The target is a PIN domain-containing protein from Xanthomonadales.

Target sequence: MSAQPPRIVLDSNVCLDLFAFQAPDLAPLLAALHSGAIEAVTDVECRAEWQRVLTYPQLKLDPAARERSLLDYDRWLRVLAHDADAQTVALPRCADPDDQKFLELALAANARWLLTRDHALLVLGRRTARAGLFEILTARAWVALRNLRGDTATPA

Starting nanobody, numbered sequentially along the chain: QVQLVESGGGLVQAGASLRLSCAASGSGLDLDPNVMGWYRQAPGKQRELVAAISIFTGRTNYADSVKGRFTISRDRAKNMVYLQMNSLKPEDTAVYYCNFILDEDYDDGGSWGQGTQVTVSS

The two are predicted to dock like this:
């Protein structure tokens, strides 16, 4: 066990499910974060989106839930500095340009997974996986495949 | 738009085997590298995930109620996913569906197929 934990990038909608809505079916993902079996990473641009998303009125978050979500994100996601221009050449282009930064972060961090609910990102997973970069999965798909015996923190 | 077509269901006796097939068709869909699941829904119950497979890596996982009896597999070249169901029990009676594992809260029926009925008589 010589290597750092594998890195994971969480789209804002997955962070909402984990920290704001506390979805019970994602408990194994949260346990993997808490145990250090995976390292969640972010950057300044992705964190800025997170801050904006928490203010959206359709989420109907009260101020306490918003503050808790901000604190949880900053506790469990490590902010990385990276040169996005040098690292985006190999990436597919997302049909939603607001999501391109998650692909750039995943490449720069050498992440193993990008988790999202967005179809515009999910359809790119073939190209990123075949290029040897990272997988793009829903959080539920990631949880559904996990076996905690020796590889991840999530129990079987 | 993607269409998922399940087949291979039927009426069988307890202890029998069935093999379900899931064909994905339509423009733009590629099973690789997605994660696919077999779900089942008994009358009056919620749809439940019973098996999952990563198409790219071949990694699988199963619900405890089917582990050791059911085997999920894929054929990447044919865009097919299969569920081999052995030692069937009356409790396995349900409509079986395949789908990508995409929704976090509810399955809203966006890309769901018609399903295939499996009935296991005692």
């Amino acid at each position: 066990m010589s290597a750092q934990p594998p890195r994971i990038v969480l789209d804002s909608n997955v962070c909402l499910d984990l920290f704001a809505f506390q979805a019970p079916d994602l408990a194994p993902l949260l346990a993997a974060l808490h145990s250090g079996a995976i390292e969640a990473v972010t950057d300044v641009e992705c964190r800025a989106e997170w801050q904006r998303v928490l203010t959206y009125p359709q989420l109907k978050l009260d101020p306490a839930a918003r503050e808790r979500s901000l604190l949880d994100y900053d506790r469990w996601l490590r902010v990385l500095a990276h040169d996005a221009d040098a690292q985006t050449v190999a990436l597919p282009r997302c049909a939603d340009p607001d999501d391109q930064k998650f692909l750039e972060l995943a490449l720069a961090a050498n992440a193993r997974w990008l988790l999202t609910r967005d179809h515009a990102l999910l359809v790119l997973g073939r190209r990123t996986a075949r290029a040897g970069l990272f997988e793009i999965l829903t959080a539920r798909a990631w949880v559904a495949l996990r076996n905690l015996r020796g590889d991840t923190a999530t129990p079987a | 738009q993607v269409q998922l077509v399940e087949s291979g269901g039927g009426l069988v006796q307890a202890g029998a085997s069935l093999r379900l097939s899931c064909a994905a068709s339509g423009s733009g869909l590629d099973l690789d590298p997605n994660v696919m699941g077999w779900y089942r829904q008994a009358p009056g119950k919620q749809r439940e995930l019973v098996a999952a497979i990563s198409i790219f890596t071949g990694r699988t996982n199963y619900a405890d109620s089917v582990k050791g009896r059911f085997t999920i597999s894929r054929d990447r070249a044919k865009n097919m996913v299969y569920l081999q169901m052995n030692s069937l029990k009356p409790e396995d009676t349900a409509v079986y569906y395949c789908n990508f594992i995409l929704d976090e809260d509810y399955d809203d029926g966006g890309s769901w197929g018609q399903g295939t009925q499996v009935t296991v008589s005692s």

All structures and effects on binding here are computed from a model's assessment of the interface, not measured.

## Candidate 1

In the binder's CDR2, Ser54 rests against target Leu145, and Phe56 grazes target Ala129. What happens on changing Ser54 to Ala and Phe56 to Tyr?

Result: The pair is predicted to be beneficial and becomes the baseline. The binder shifts, with Ala54 still on Leu145 and Tyr56 against target Arg126. Binder Thr57 and Arg59 gain a hydrogen bond and a salt bridge, respectively, to target Glu135, and binder Asn34 bonds to the target backbone at Leu122. These polar contacts may explain the gain.

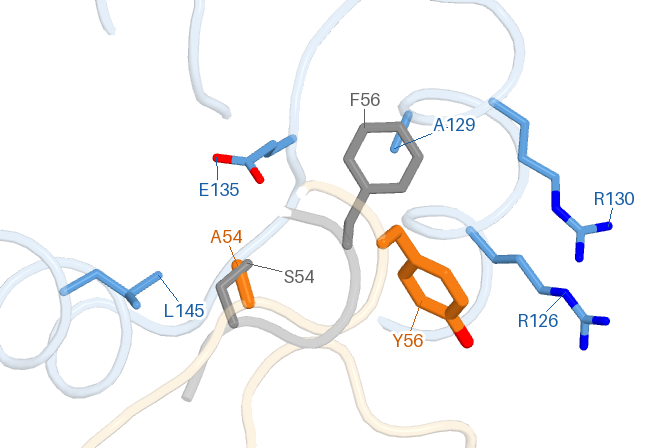
Phe56 to Tyr and Ser54 to Ala, old side chains gray and new ones orange, with target Arg126, Ala129, Glu135 and Leu145 in blue. These views use one predicted model apiece and draw its polar contacts as dashes; the text goes by what most predictions agree on, which may be fewer bonds.

## Candidate 2

Binder Tyr56 lies against target Arg126, while binder Asn61 hydrogen-bonds to the target backbone at Ala144 and touches Leu145 and Leu148. How do Tyr56 to Phe and Asn61 to Leu fare?

Result: By the model, this candidate is much less likely to bind, and it cannot be placed reliably. Leucine has no amide to bond with the backbone, a plausible cause, though the missing tyrosine hydroxyl may also matter.

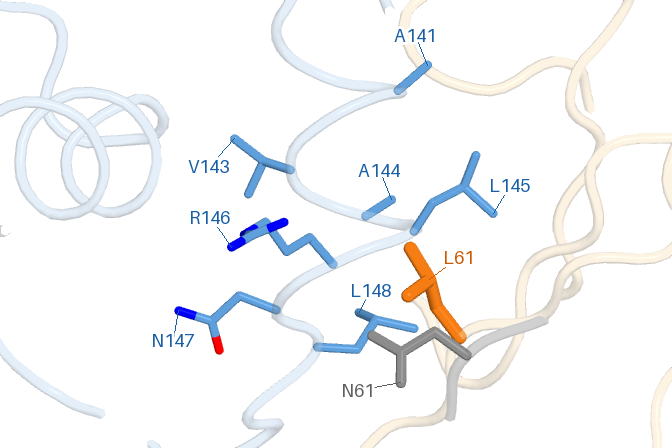
Asn61 to Leu, overlaid on the baseline pose, with target Ala144, Leu145 and Leu148.

## Candidate 3

In the binder's CDR3, Leu102 skims target Thr138 and Arg140, and Asp103 forms salt bridges with target Arg117 and Arg140. What follows from Leu102 to Gly and Asp103 to Phe?

Result: The prediction is beneficial, and both substitutions are carried forward. In a shifted pose, Gly102 remains peripheral and Phe103 meets target His119, Leu122 and Thr138. Covering this partly nonpolar patch may outweigh the lost salt bridges and the lost hydrogen bonds of binder Asn34 and Thr57, perhaps helped by glycine's flexibility.

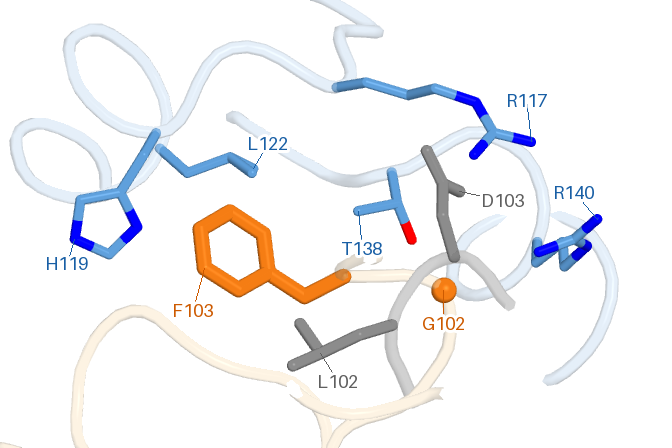
Asp103 to Phe and Leu102 to Gly, with target Arg117, His119, Leu122, Thr138 and Arg140.

## Candidate 4

Binder Tyr56 now touches target Arg126, Ala129 and Arg130. Binder Gly102 brushes target Thr138 and Arg140, and binder Asp107 has no stable partner. What do Tyr56 to Arg, Gly102 to Tyr and Asp107 to Asn do?

Result: They are predicted to be strongly deleterious, leaving no dependable pose. Arg56 would probably be repelled by the target's arginines, and a tyrosine may not fit where glycine sits.

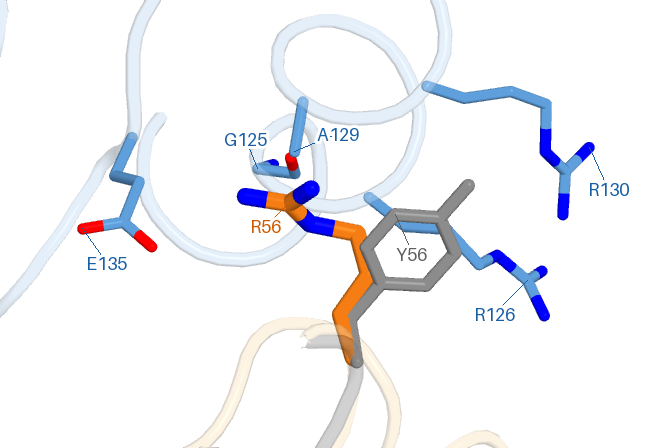
Tyr56 to Arg, overlaid on the baseline pose, with target Arg126, Ala129 and Arg130.

## Candidate 5

Binder Ile101 nestles against target Arg140, Ala141 and Ala144, its backbone hydrogen-bonded to Thr138. Binder Phe103 covers target His119, Leu122 and Thr138. How does the interface respond to Ile101 to Tyr and Phe103 to Arg?

Result: Binding becomes far less likely in the model, which finds no convincing arrangement. Tyrosine may be too large for the site beside the alanines, while arginine adds positive charge near target Arg117 and Arg140.

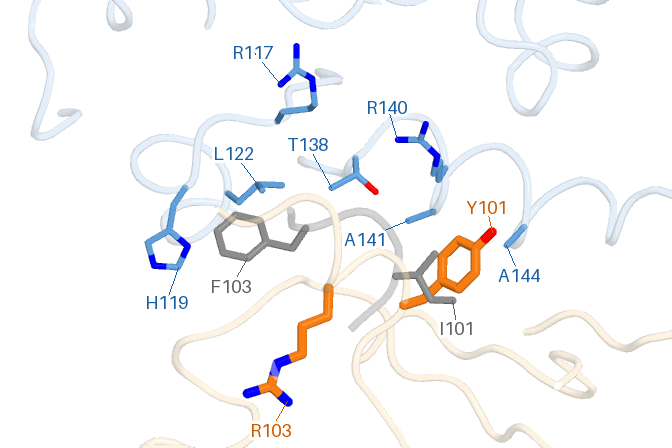
Ile101 to Tyr and Phe103 to Arg, with target Arg117, His119, Arg140 and Ala141.

## Candidate 6

In the binder's CDR1, Asp30 makes a salt bridge with target Arg126, and Pro33 touches target Val123. What is the effect of Asp30 to Asn with Pro33 to Asp?

Result: The predicted effect is deleterious. Asn30 only grazes Arg126, Asp33 stays on Val123, and binder Leu29 reaches target His119. The cost may come from setting a carboxylate against nonpolar valine or from giving up proline's rigidity; the lost salt bridge need not be responsible.

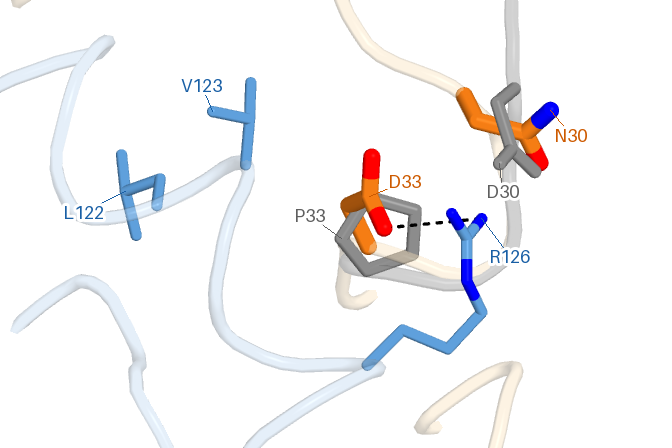
Pro33 to Asp and Asp30 to Asn, with target Leu122, Val123 and Arg126.

## Candidate 7

Binder Ile53, Ala54 and Asn61 all meet target Leu145, Ile53 only faintly, and Asn61 also bonds to the target backbone at Ala144 and Leu145. What comes of Ile53 to Trp, Ala54 to Trp and Asn61 to Leu?

Result: The combination is predicted to be highly deleterious, and its placement is uncertain. Two tryptophans probably crowd the surface around Leu145, and leucine cannot replace asparagine's side-chain hydrogen bonds.

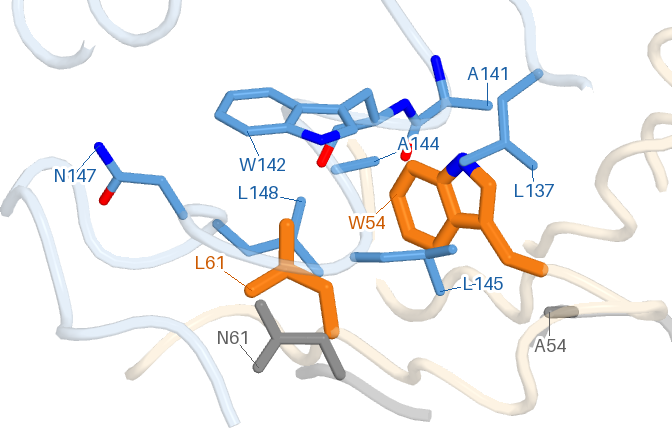
Asn61 to Leu and Ala54 to Trp, overlaid on the baseline pose, with target Leu137, Ala144 and Leu145.

## Candidate 8

Binder Tyr56 contacts target Arg126, Ala129 and Arg130; binder Ile101 contacts target Thr138, Arg140, Ala141 and Ala144; binder Asp107 has no regular partner. What about Tyr56 to Phe, Ile101 to Val and Asp107 to Gly?

Result: This candidate is less likely to bind, by the model. Phe56 lies on target Gly125 and Arg126, while Val101 keeps only Ala141. Valine is one carbon smaller than isoleucine and may underfill the site, although its effect is not isolated.

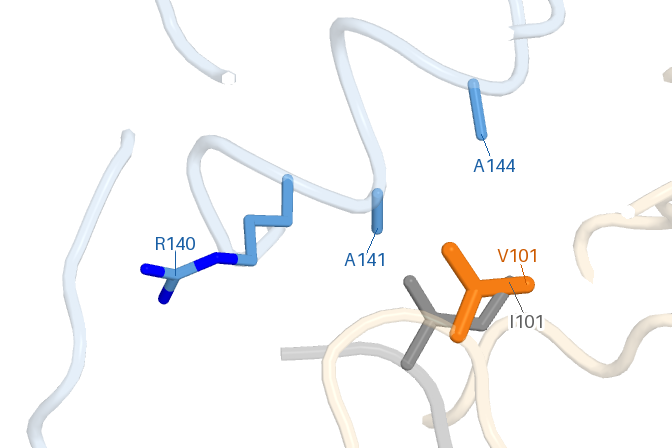
Ile101 to Val, with target Arg140, Ala141 and Ala144.

## Candidate 9

Binder Gly102 lightly touches target Thr138 and Arg140, and binder Phe103 sits on target His119, Leu122 and Thr138. How do Gly102 to Ser and Phe103 to Leu compare with the baseline?

Result: A strongly deleterious effect is predicted. The binder moves, Ser102 skims target Thr138 and Ala141, Leu103 has no lasting contact, and binder Ile101 loses its backbone bond to Thr138. Replacing glycine may disfavor the loop shape that positions its neighbors.

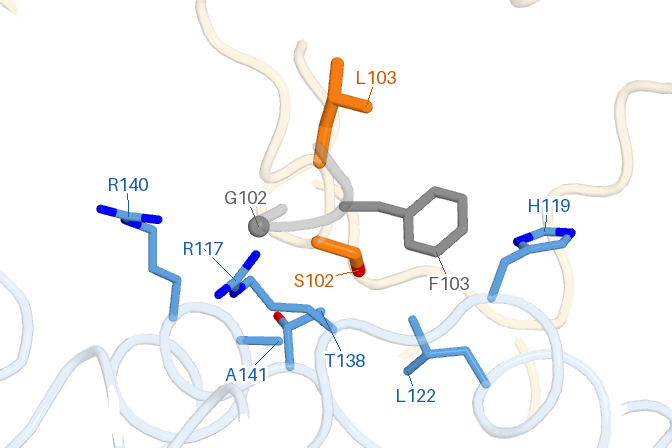
Phe103 to Leu and Gly102 to Ser, with target His119, Leu122, Thr138 and Ala141.

## Candidate 10

Binder Asp30 pairs with target Arg126, binder Arg59 brushes target Leu145, and binder Phe103 covers the patch around target Leu122. Where do Asp30 to Val, Arg59 to Lys and Phe103 to Val lead?

Result: The set is predicted to be neutral, so the baseline stays. Neither valine holds a contact, and Lys59 approaches the like charge of target Arg146. The contacts do not explain this tolerance, which suggests that neither the Asp30 salt bridge nor the Phe103 ring is indispensable.

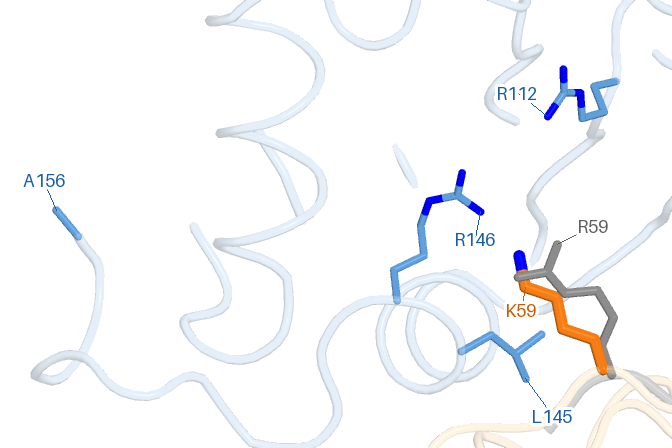
Arg59 to Lys, with target Leu145 and Arg146.

## Candidate 11

Binder Val35 sits against target Ala141 and Leu145, and binder Arg59 just reaches that same leucine. What happens with Val35 to Asp and Arg59 to Gly?

Result: The model makes this candidate much less likely to bind. Asp35 retains only a glancing contact with Leu145, and Gly59 has no steady partner. Burying a charge against nonpolar side chains is costly, which makes Asp35 the likelier cause.

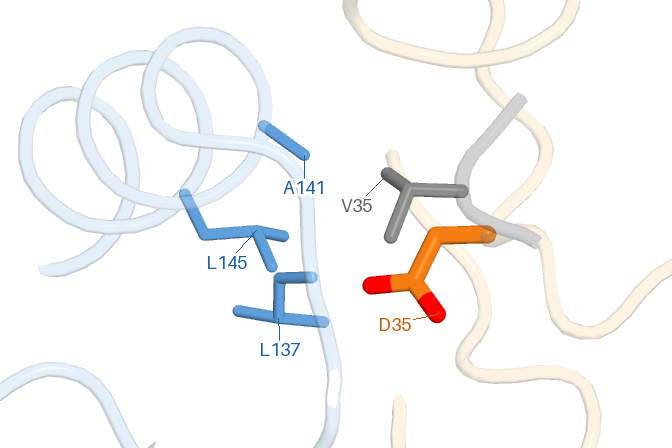
Val35 to Asp, with target Leu137, Ala141 and Leu145.

## Candidate 12

Binder Asp32 forms a salt bridge with target Arg126, binder Pro33 touches target Val123, and binder Asp105 lacks a consistent contact. What do Asp32 to Gly, Pro33 to Leu and Asp105 to Glu bring?

Result: Together they are predicted to be beneficial and give the new baseline. The binder repositions, leaving Gly32 faintly touching target Leu122 and Val123 and Leu33 unengaged. Glu105 forms a salt bridge with target Arg140, binder Asn34 bonds to the backbone of target Ile136, and binder Thr57 bonds to target Glu135 again. These gains plausibly outweigh the salt bridges lost at Arg126.

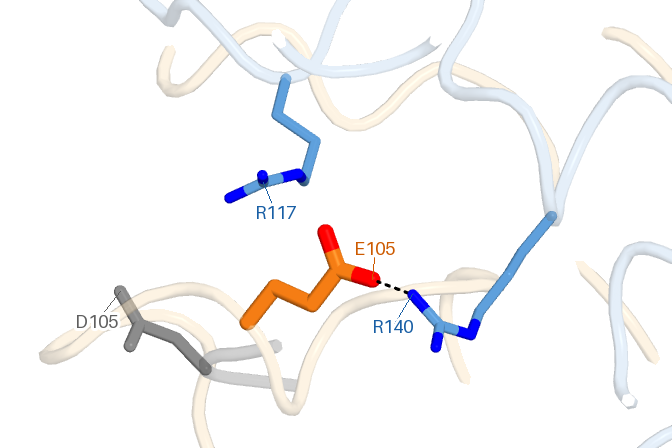
Asp105 to Glu, with the previous binder overlaid on the new pose, beside target Arg117 and Arg140.

## Candidate 13

Binder Asn34 bonds to target Ile136, binder Ile53 grazes target Leu145, and binder Ile101 rests on target Arg140, Ala141 and Ala144. How do Asn34 to Arg, Ile53 to Arg and Ile101 to Leu turn out?

Result: Predicted to be strongly deleterious, they yield no trustworthy pose. Arg34 probably disrupts the backbone bond, both arginines add charge near an arginine-rich surface, and leucine's different branching may fit poorly.

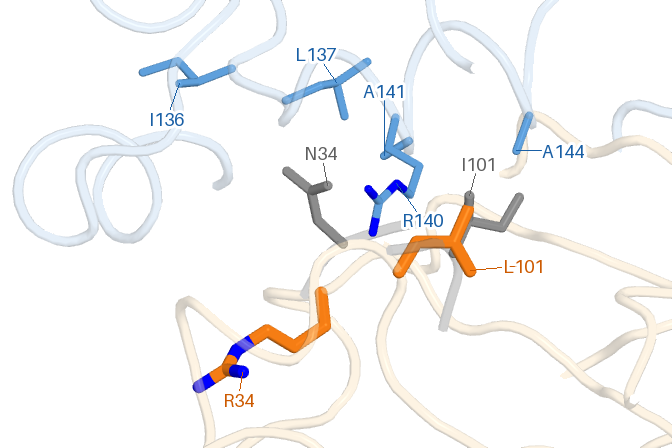
Ile101 to Leu and Asn34 to Arg, with target Ile136, Arg140, Ala141 and Ala144.

## Candidate 14

In the binder's CDR3, Ile101 meets target Arg140, Ala141 and Ala144, Glu104 has no fixed partner, and Tyr106 leans on target His119. What follows from Ile101 to Arg, Glu104 to Asp and Tyr106 to Leu?

Result: Binding is far less likely, by the model, and no clear pose emerges. Arg101 would put a long, positive side chain beside Arg140, a likely mismatch. Losing the Tyr106 ring may add to the cost.

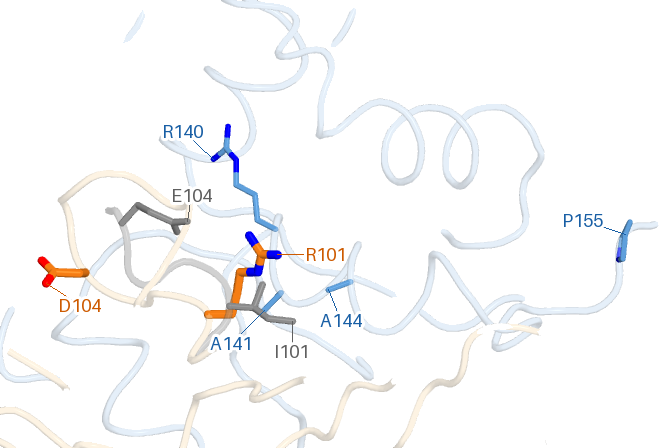
Ile101 to Arg and Glu104 to Asp, with target Arg140, Ala141 and Ala144.

## Candidate 15

Binder Thr57 hydrogen-bonds to target Glu135, and binder Glu105 pairs with target Arg140. What is the effect of Thr57 to Gly and Glu105 to Asp?

Result: The prediction is strongly deleterious. Gly57 loses Glu135, and binder Tyr106 leaves target His119. Asp105 keeps the salt bridge and also touches target Arg117, so the missing threonine seems the better explanation, though the shorter acid may pull CDR3 out of place.

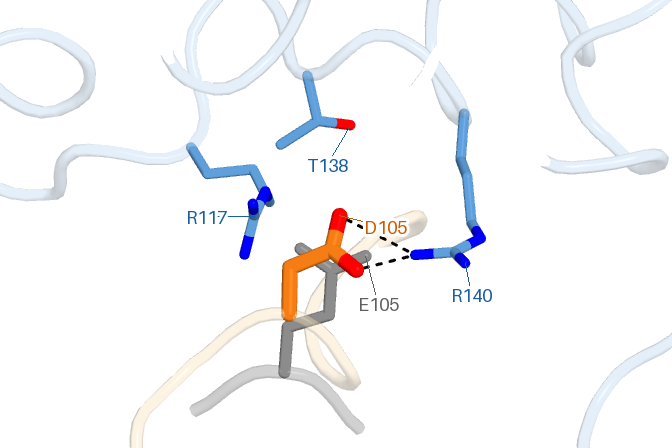
Glu105 to Asp, with target Arg117, Thr138 and Arg140.

## Candidate 16

Binder Ala54 lies against target Leu145, and binder Tyr106 against target His119. How does the design respond to Ala54 to Lys and Tyr106 to Gln?

Result: It is much less likely to bind, according to the model. Lys54 keeps Leu145 and gains a salt bridge with target Glu135, while Gln106 merely brushes target Arg117 and His119. The pose changes, and binder Asn34 and Thr57 lose their hydrogen bonds. New charge pairing apparently cannot compensate for the disturbed fit.

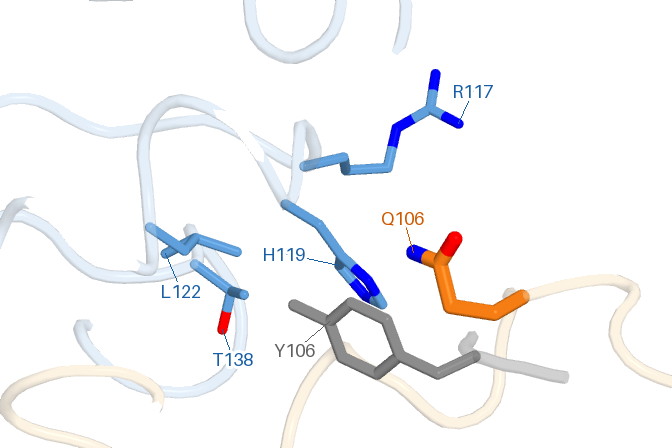
Tyr106 to Gln, with target Arg117, His119 and Leu122.

## Candidate 17

Binder Asn61 bonds to the target backbone at Ala144 and touches Leu145 and Leu148, while binder Tyr106 contacts target His119. What comes of Asn61 to Arg and Tyr106 to His?

Result: The pair is predicted to be highly deleterious. Arg61 touches Ala144 and Leu145 without the hydrogen bond and lies near target Arg146. His106 disengages, and binder Asp64 loses its salt bridge to target Arg149. Charge repulsion and lost contacts probably both contribute.

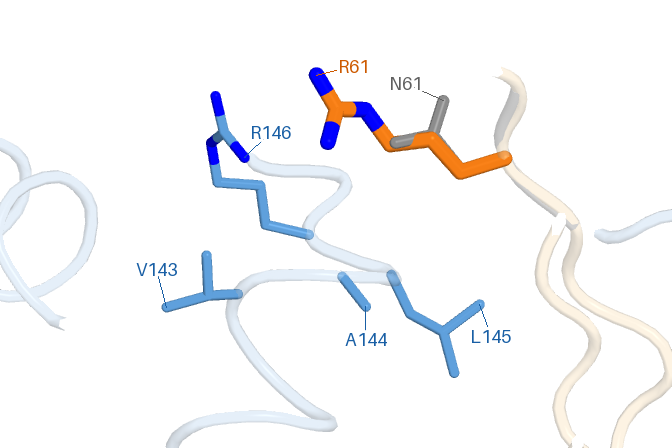
Asn61 to Arg, with the baseline binder overlaid on the new pose, beside target Ala144, Leu145 and Arg146.

## What the predictions favor

The best design is candidate 12, which also carries the substitutions of candidates 1 and 3. Its interface is modelled confidently, and it is predicted to be far more likely to bind than the starting nanobody.

Final sequence: QVQLVESGGGLVQAGASLRLSCAASGSGLDLGLNVMGWYRQAPGKQRELVAAIAIYTGRTNYADSVKGRFTISRDRAKNMVYLQMNSLKPEDTAVYYCNFIGFEEYDDGGSWGQGTQVTVSS

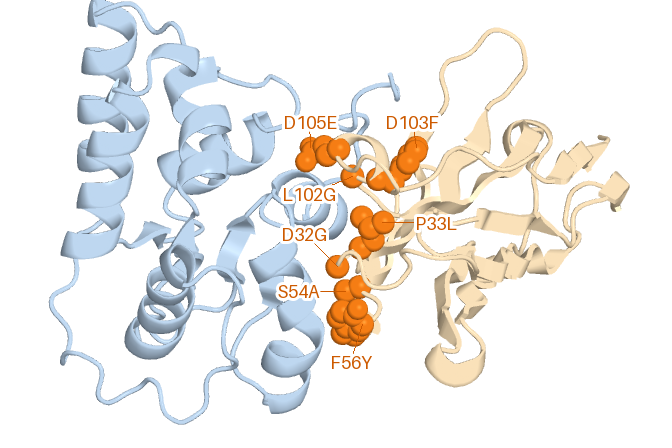
The final complex, target pale blue and binder pale orange, with side chains that differ from the start as orange spheres.

The predictions favor compact nonpolar side chains against the target helix bearing Ala141, Ala144 and Leu145, supplied by binder Val35, Ala54 and Ile101. Around them, they favor short hydrogen-bonding groups: binder Asn34 and Asn61 for the target backbone, and binder Thr57 for target Glu135. Binder Tyr56 and Tyr106 lay aromatic rings on target Arg126 and His119, respectively, and glycine at binder position 102 may help shape CDR3. Salt bridges join binder Arg59, Asp64 and Glu105 to target Glu135, Arg149 and Arg140, in that order, whereas those to target Arg126 appear expendable.

The predictions disfavor charge or bulk in the nonpolar center, extra arginines facing the target's own, and replacement of binder Asn61, Ile101 or Tyr106. Because every candidate combines substitutions, these preferences for individual positions remain inferences.